The target was the BRCT domain of human DNA ligase 3.

Target sequence: VLLDIFTGVRLYLPPSTPDFSRLRRYFVAFDGDLVQEFDMTSATHVLGSRDKNPAAQQVSPEWIWACIRKRRLVAPC

Starting antibody Fv, numbered sequentially along each chain: VH: QVQLVQSGAEVKKPGSSVKVSCKASGYTFTSDNISWVRQAPGQGLEYLGIISPFSDTANYNEKFKGRVTITADKSTSTAYMELSSLRSEDTAVYYCARLVTRYSARTDRSSVWGQGTMVTVSS VL: DVVMTQSPLSLPVTLGQPASISCRSSQSLLSEYGNNLLYWFQQRPGQSPRRLIYEASKRDSGVPDRFSGSGSGTDFTLKISRVEAEDVGVYYCMQVRQLPRTFGQGTKLEIK

This is the structural model for those sequences.
């Protein structure tokens, strides 16, 4: 049973992101939810521009890996 | 249990406005969007618009843009749909619905519809 | 807007026999994550709609396994392997790939 690291995280992950397939797979495997671009207003986190959802937390691919390494949500940086 | 409970039936005159409420319970209100859909008697389903309570952002079907306003009150977990300049063809049952579209490895969360609100517009 | 076209619009079926409903979209419903953003709903007489199928082929919790969905891109099918009396109602497909979300016209399933 995998850890539920990303429970409650709704992430927009652009297909253009380097290593997209691995990021998507690992993020979802650890209980993350992905939102489609057209539904980005419901995202809690975005990888990339916040223009369509200023309420979201901007994150990086490194943030996803850091959370997995630490086995919990960590601060974005 | 996830529930959406709507306000009661309304009878309106042409040219007036109606505001239908949709109270959500059994989940975190800001975790998902609320859609509004209507159904005229004997007709199919027609999408009005959607609101994200998380970002307080609404998007409307262009057919109704200018007449429909969709809002959310996070403090009461209630979404609202207001339709102005009512016409007889606006007579319909109005539904709110939580229609989950997120991509997840888990079993998708239930989609829930309100019970519907009959709005009758007659002269 | 994405146009959703259902066929047939009226579907009389003998109890215990299979039923099949087609839904075609004017644009691909594949998402950036590779899933098809197509739902199927059942509306029994006098009731609110109920989702049966999400992502074109996945059954909602509590939906009998006689209901199945298939298809990809622009062509989708809902099948009922053995129609029961409780299946009477109107069935709608709905695309959730883009805004505004749009429905097919509905297919009224009746028992002969």

All structures and all changes in binding described here were computed, and none was tested by measurement.

## Mutant 1: VH/VL interface residue VL Tyr33

Changing VL tyrosine 33 to glutamine left predicted binding about level with the starting design, the first template. The tyrosine had hydrogen-bonded to the backbone of target Leu13 and Val35 and lain against Phe20, Leu34, Val35 and Gln36. Glutamine touched only Pro15 and Phe20. New packing elsewhere, including VL Gln98 and Leu99 against target Phe38, may have compensated. The replacement was not kept.

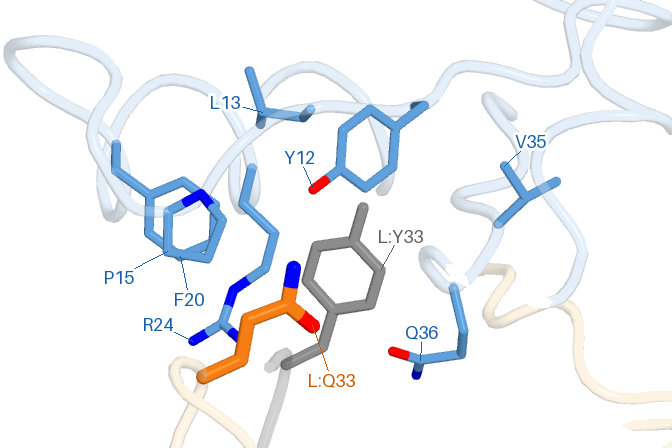
VL tyrosine 33 (gray) to glutamine (orange), with target residues in blue, including Leu13, Pro15, Phe20 and Val35. Dashes in these pictures mark polar contacts in a single prediction; the discussion ignores those that don't recur across predictions.

## Mutant 2: VL Leu37

The replacement of VL leucine 37 with phenylalanine scored about the same as the template and was set aside. Leucine had touched target Gln36 and Phe38, whereas the larger ring met only Gln36. The contact with Phe38 from this position thus appeared dispensable.

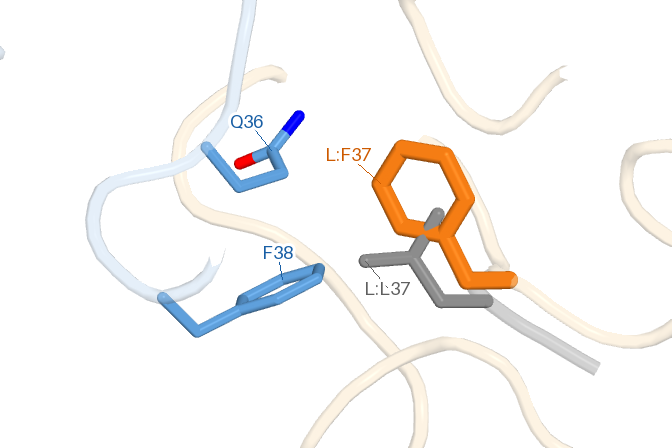
VL leucine 37 to phenylalanine, beside target Gln36 and Phe38.

## Mutant 3: VH Ser52

VH serine 52 to histidine scored far below the template. This CDR-H2 serine had rested against target Thr41 and hydrogen-bonded to its backbone. The mutant could not be placed reliably on the target, so its contacts were unknown, but an imidazole ring may have been too bulky for so close an approach.

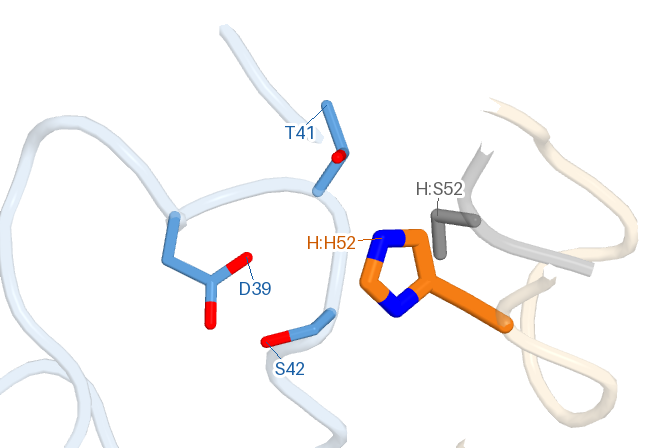
VH serine 52 to histidine, with target Asp39, Thr41 and Ser42.

## Mutant 4: VL Arg97

Changing VL arginine 97 to tyrosine probably brought a predicted loss. Both side chains only grazed target Phe38. The hydrogen bond from VH Asn33 to target Asp39 disappeared, suggesting that any cost was indirect.

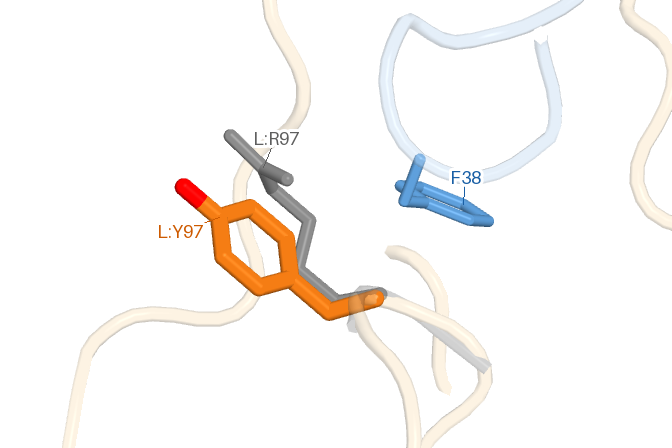
VL arginine 97 to tyrosine, near target Phe38.

## Mutant 5: VH Asn33

VH asparagine 33 to histidine made no clear difference to predicted binding. Asparagine had hydrogen-bonded to target Asp39, while histidine leaned against that residue and bonded to Thr41 instead. The exchange seemed to be an even one, and the template kept asparagine.

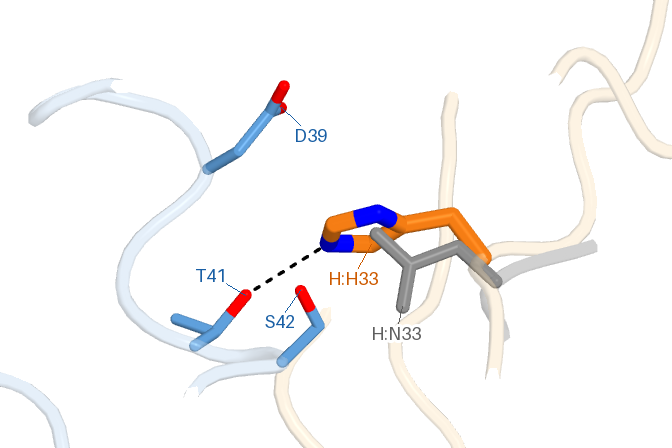
VH asparagine 33 to histidine, with target Asp39, Thr41 and Ser42.

## Mutant 6: VH Thr30

The mutant carrying VH threonine 30 to tyrosine probably fell below the template. This position bonded to target Arg10 through its backbone, whichever side chain it bore. Elsewhere, VH Thr101 gained a backbone hydrogen bond to target Gln36, and VH Arg109 a salt bridge to target Asp31, so the contacts did not explain the result.

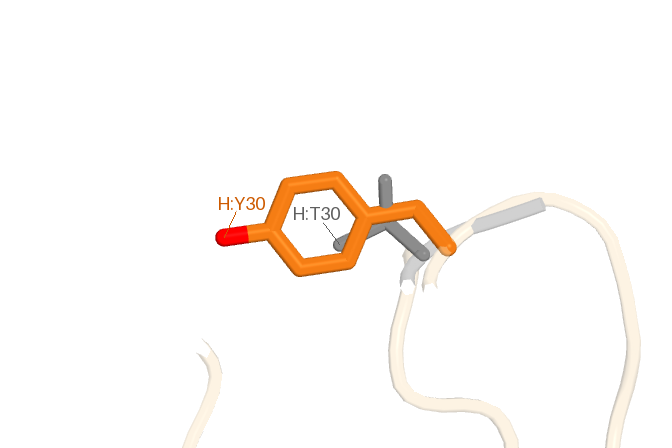
VH threonine 30 to tyrosine, with no target residue near enough to be drawn.

## Mutant 7: VH Phe54

For VH phenylalanine 54 to glutamine, a loss was predicted, though with some doubt. The ring had covered target Ala43, Thr44 and Ala55. Glutamine left this patch, touching Ser42 and hydrogen-bonding to Arg10. A polar bond that competes with water may have been poor compensation for nonpolar packing.

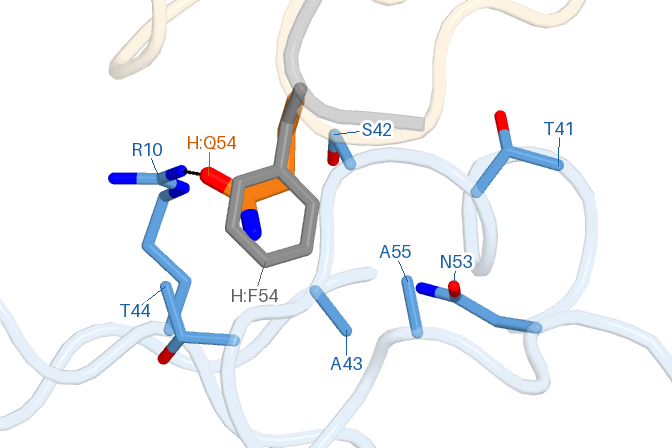
VH phenylalanine 54 to glutamine, with target Arg10, Ser42, Ala43, Thr44 and Ala55.

## Mutant 8: VL Glu32

VL glutamate 32 to histidine scored above the template. Glutamate had touched target Pro15 and bonded to the backbone of Glu37, but this placed it near the negative charge of that residue. Histidine lay against target Tyr12, Pro15 and Phe20 and hydrogen-bonded to the Leu13 backbone, while neighbouring VL Tyr33 gained contact with target Arg24. Relief of charge repulsion, the new packing or both could have accounted for the gain. This mutant became the template.

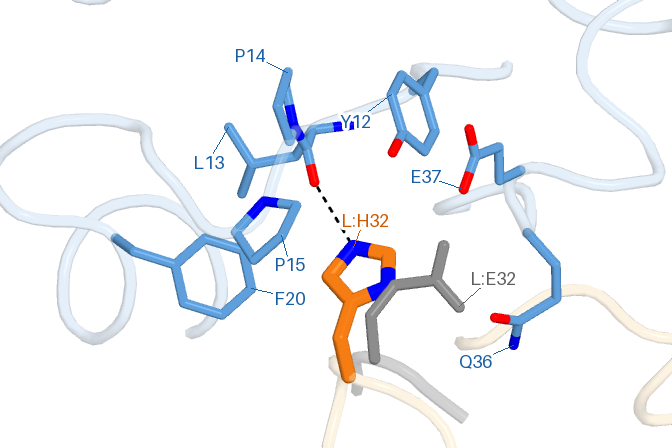
VL glutamate 32 to histidine, with target Tyr12, Leu13, Pro15, Phe20 and Glu37.

## Mutant 9: VL Tyr33

Changing VL tyrosine 33 to aspartate produced a large predicted loss. Aspartate still touched target Phe20 and formed a salt bridge with Arg24, but it gave up the hydrogen bonds to the Leu13 and Val35 backbone and the packing along Leu34 to Gln36. Because glutamine had been tolerated on the earlier template, removal of the ring was unlikely to be the whole cause. A charge in this largely nonpolar site was probably costly, even with an arginine nearby.

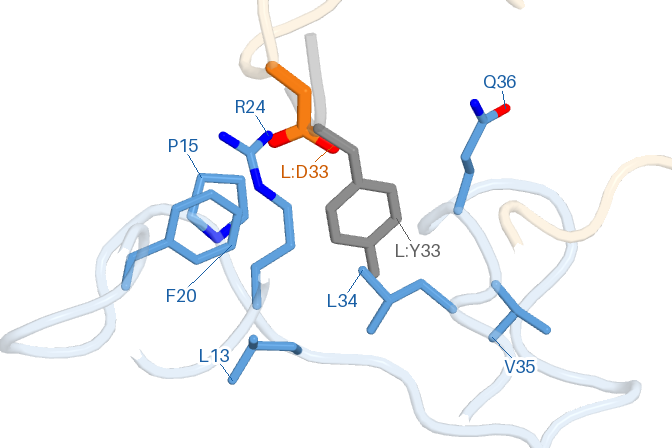
VL tyrosine 33 to aspartate, with target Leu13, Phe20, Arg24, Leu34 and Val35.

## Mutant 10: VH Thr57

VH threonine 57 to glutamate scored level with the template and was not retained. Threonine had rested on target Thr41, which glutamate scarcely reached. Either that contact mattered little, or new hydrogen bonds, such as that from VH Ser55 to target Thr41, made up for it.

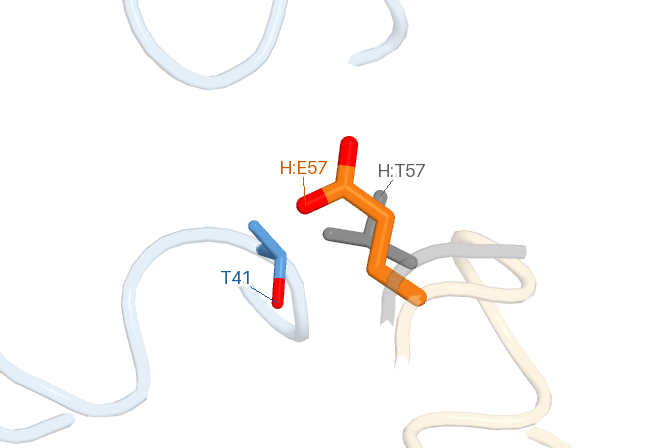
VH threonine 57 to glutamate, beside target Thr41.

## Mutant 11: VH Phe54

With VH phenylalanine 54 changed to leucine, predicted binding was essentially unaltered. In this template the ring lay across target Ser42, Ala43 and Thr44, of which leucine reached only Ser42. Taken with the glutamine mutant, this suggested that nonpolar character mattered more than the ring itself, although polar contacts gained elsewhere may have helped. Phenylalanine stayed.

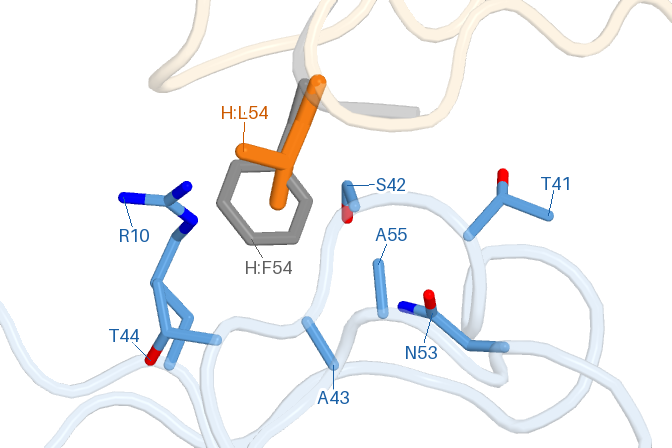
VH phenylalanine 54 to leucine, with target Ser42, Ala43 and Thr44.

## Mutant 12: VH Ala105

VH alanine 105 to leucine gave neither a predicted gain nor a loss, and was not carried forward. From this CDR-H3 position, both residues touched only target Val28. The added hydrophobic bulk found no new partner.

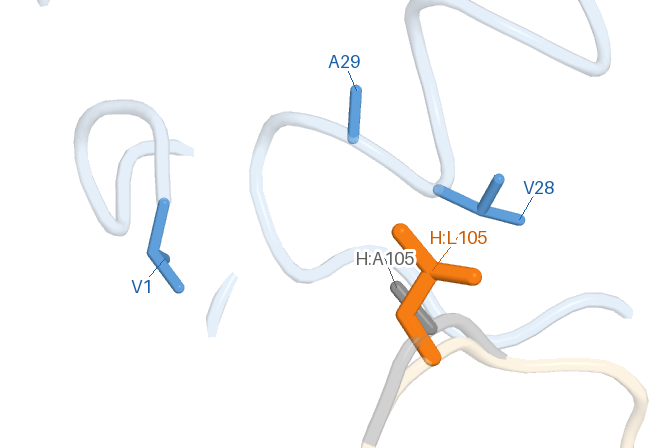
VH alanine 105 to leucine, with target Val1, Val28 and Ala29.

## Mutant 13: VH Asn33

VH asparagine 33 to serine scored slightly above the template. Serine preserved the hydrogen bond to target Asp39 and added another to Ser42, which VH Ser52 now also bonded. The shorter side chain may have suited this polar cluster, with the benefit partly offset by loss of the bond from VH Thr101 to target Asp39. Serine joined VL His32 in the template.

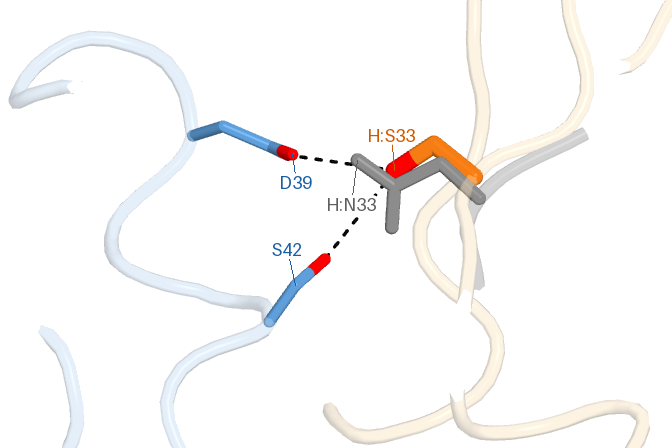
VH asparagine 33 to serine, with target Asp39 and Ser42.

## Mutant 14: VH Thr57

Changing VH threonine 57 to leucine was predicted to be neutral, and the template stood. Leucine sat against target Thr41 as threonine had. VH Ser33 and Ser52 lost their hydrogen bonds to target Ser42 at no evident cost, so those bonds were probably modest or balanced by new contacts elsewhere.

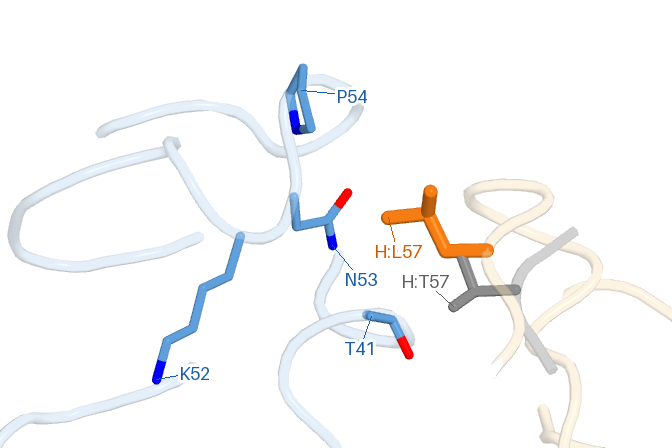
VH threonine 57 to leucine, with target Thr41, Lys52, Asn53 and Pro54.

## Mutant 15: VH Ala105

VH alanine 105 to arginine brought a predicted gain. Arginine retained the contact with target Val28, hydrogen-bonded to the Ala29 backbone, and lay against Asp31, with which it formed a salt bridge. Since leucine had made no difference, the benefit probably came from the charged, hydrogen-bonding guanidinium group rather than from size. The replacement was added to the template.

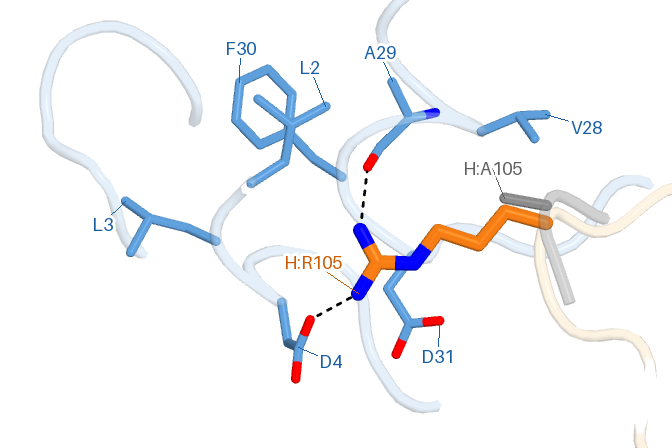
VH alanine 105 to arginine, with target Val28, Ala29 and Asp31.

## Mutant 16: VL Val96

The mutant with VL valine 96 changed to tyrosine scored on a par with the template and was not adopted. Like valine, tyrosine only brushed target Phe38, so the larger side chain added no real contact. Hydrogen bonds shifted elsewhere without a net effect.

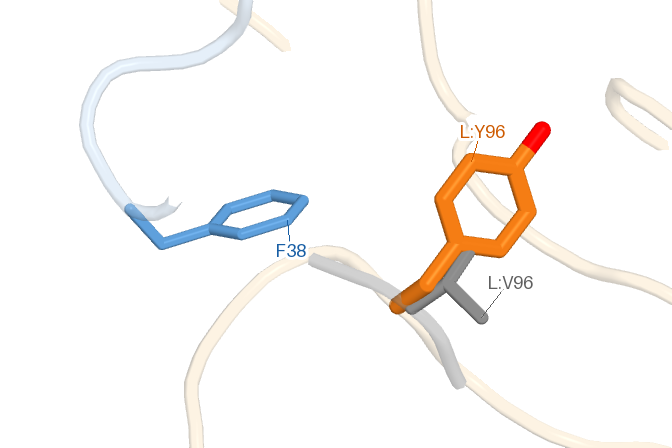
VL valine 96 to tyrosine, near target Phe38.

## Mutant 17: VL His32

VL histidine 32 to leucine left predicted binding much as it was. Leucine lost the contacts with target Tyr12, Leu13 and Phe20, lay against Pro15 and Glu37, and bonded through its backbone to Gln36. That such different residues served equally suggested that the earlier gain here owed more to removing the negative charge than to histidine's particular contacts. Histidine was retained.

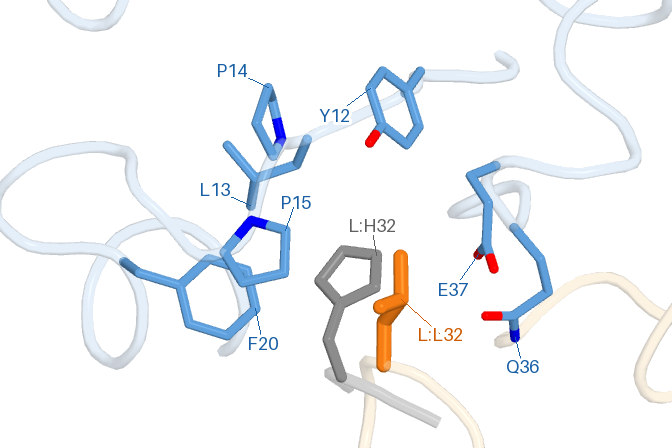
VL histidine 32 to leucine, with target Tyr12, Pro15, Phe20, Gln36 and Glu37.

## Mutant 18: VH Arg105

Changing VH arginine 105 to tryptophan put the mutant below the template. The indole touched target Val1 and abandoned arginine's contacts with Val28, Ala29 and Asp31. A large aromatic surface apparently could not stand in for the salt bridge and backbone hydrogen bond.

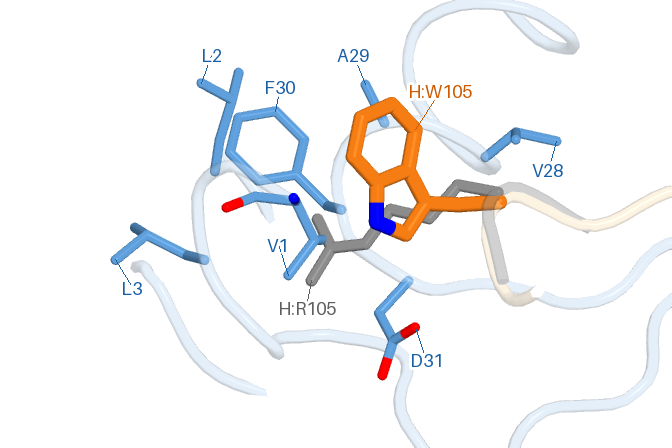
VH arginine 105 to tryptophan, with target Val1, Val28, Ala29 and Asp31.

## Mutant 19: VH Arg105

VH arginine 105 to isoleucine resulted in a predicted loss. Isoleucine stayed against target Val28 but could not bond to Ala29 or Asp31, and neighbouring VH Arg106 lost its own salt bridge to target Asp31. This again pointed to polar interactions as the source of arginine's advantage, and arginine remained.

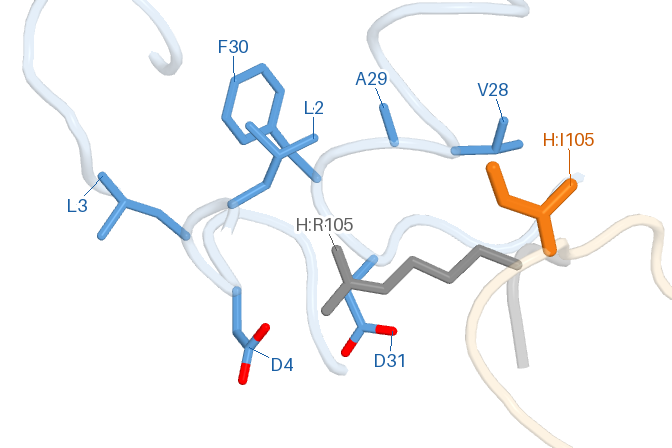
VH arginine 105 to isoleucine, with target Val28, Ala29 and Asp31.

## The final design and the target's preferences

The best design was mutant 15, which combined VL glutamate 32 to histidine, VH asparagine 33 to serine and VH alanine 105 to arginine. It scored far above the starting design, and its interface was predicted with confidence.

Final sequences: VH: QVQLVQSGAEVKKPGSSVKVSCKASGYTFTSDSISWVRQAPGQGLEYLGIISPFSDTANYNEKFKGRVTITADKSTSTAYMELSSLRSEDTAVYYCARLVTRYSRRTDRSSVWGQGTMVTVSS VL: DVVMTQSPLSLPVTLGQPASISCRSSQSLLSHYGNNLLYWFQQRPGQSPRRLIYEASKRDSGVPDRFSGSGSGTDFTLKISRVEAEDVGVYYCMQVRQLPRTFGQGTKLEIK

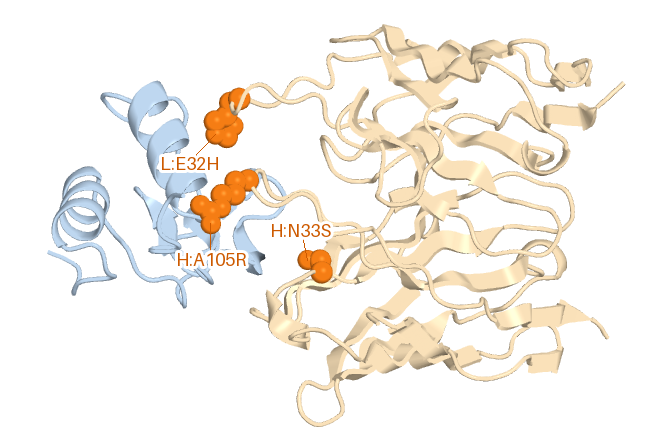
The final complex, with the target in pale blue, the binder in pale orange and the side chains that differ from the start as orange spheres.

The modelled interface rested on three regions. In CDR-H3, the predictions favored positive charge facing target Asp31 and Asp33. Arginine at VH 105 outperformed the nonpolar alternatives and joined VH Arg102, Arg106 and Arg109 at this acidic patch, while VH Tyr103 paired with the backbone of target Leu34. Those neighbours were never varied, so their importance was inferred from contacts alone.

In CDR-L1, the predictions favored uncharged residues against the surface around target Pro15 and Phe20: histidine or leucine at VL 32, and tyrosine at VL 33, where glutamine was also tolerated. Along target Asp39 to Thr44, they favored a small polar serine at VH 52 and, slightly, at VH 33, probably together with a nonpolar residue at VH 54. VH 57, VL 37 and VL 96 were indifferent to the replacements tried.

The predictions weighed most heavily against aspartate at VL 33 and the bulkier histidine at VH 52, and plainly against glutamate at VL 32 or the loss of arginine at VH 105. With less certainty, they also disfavored glutamine at VH 54 and tyrosine at VH 30 or VL 97.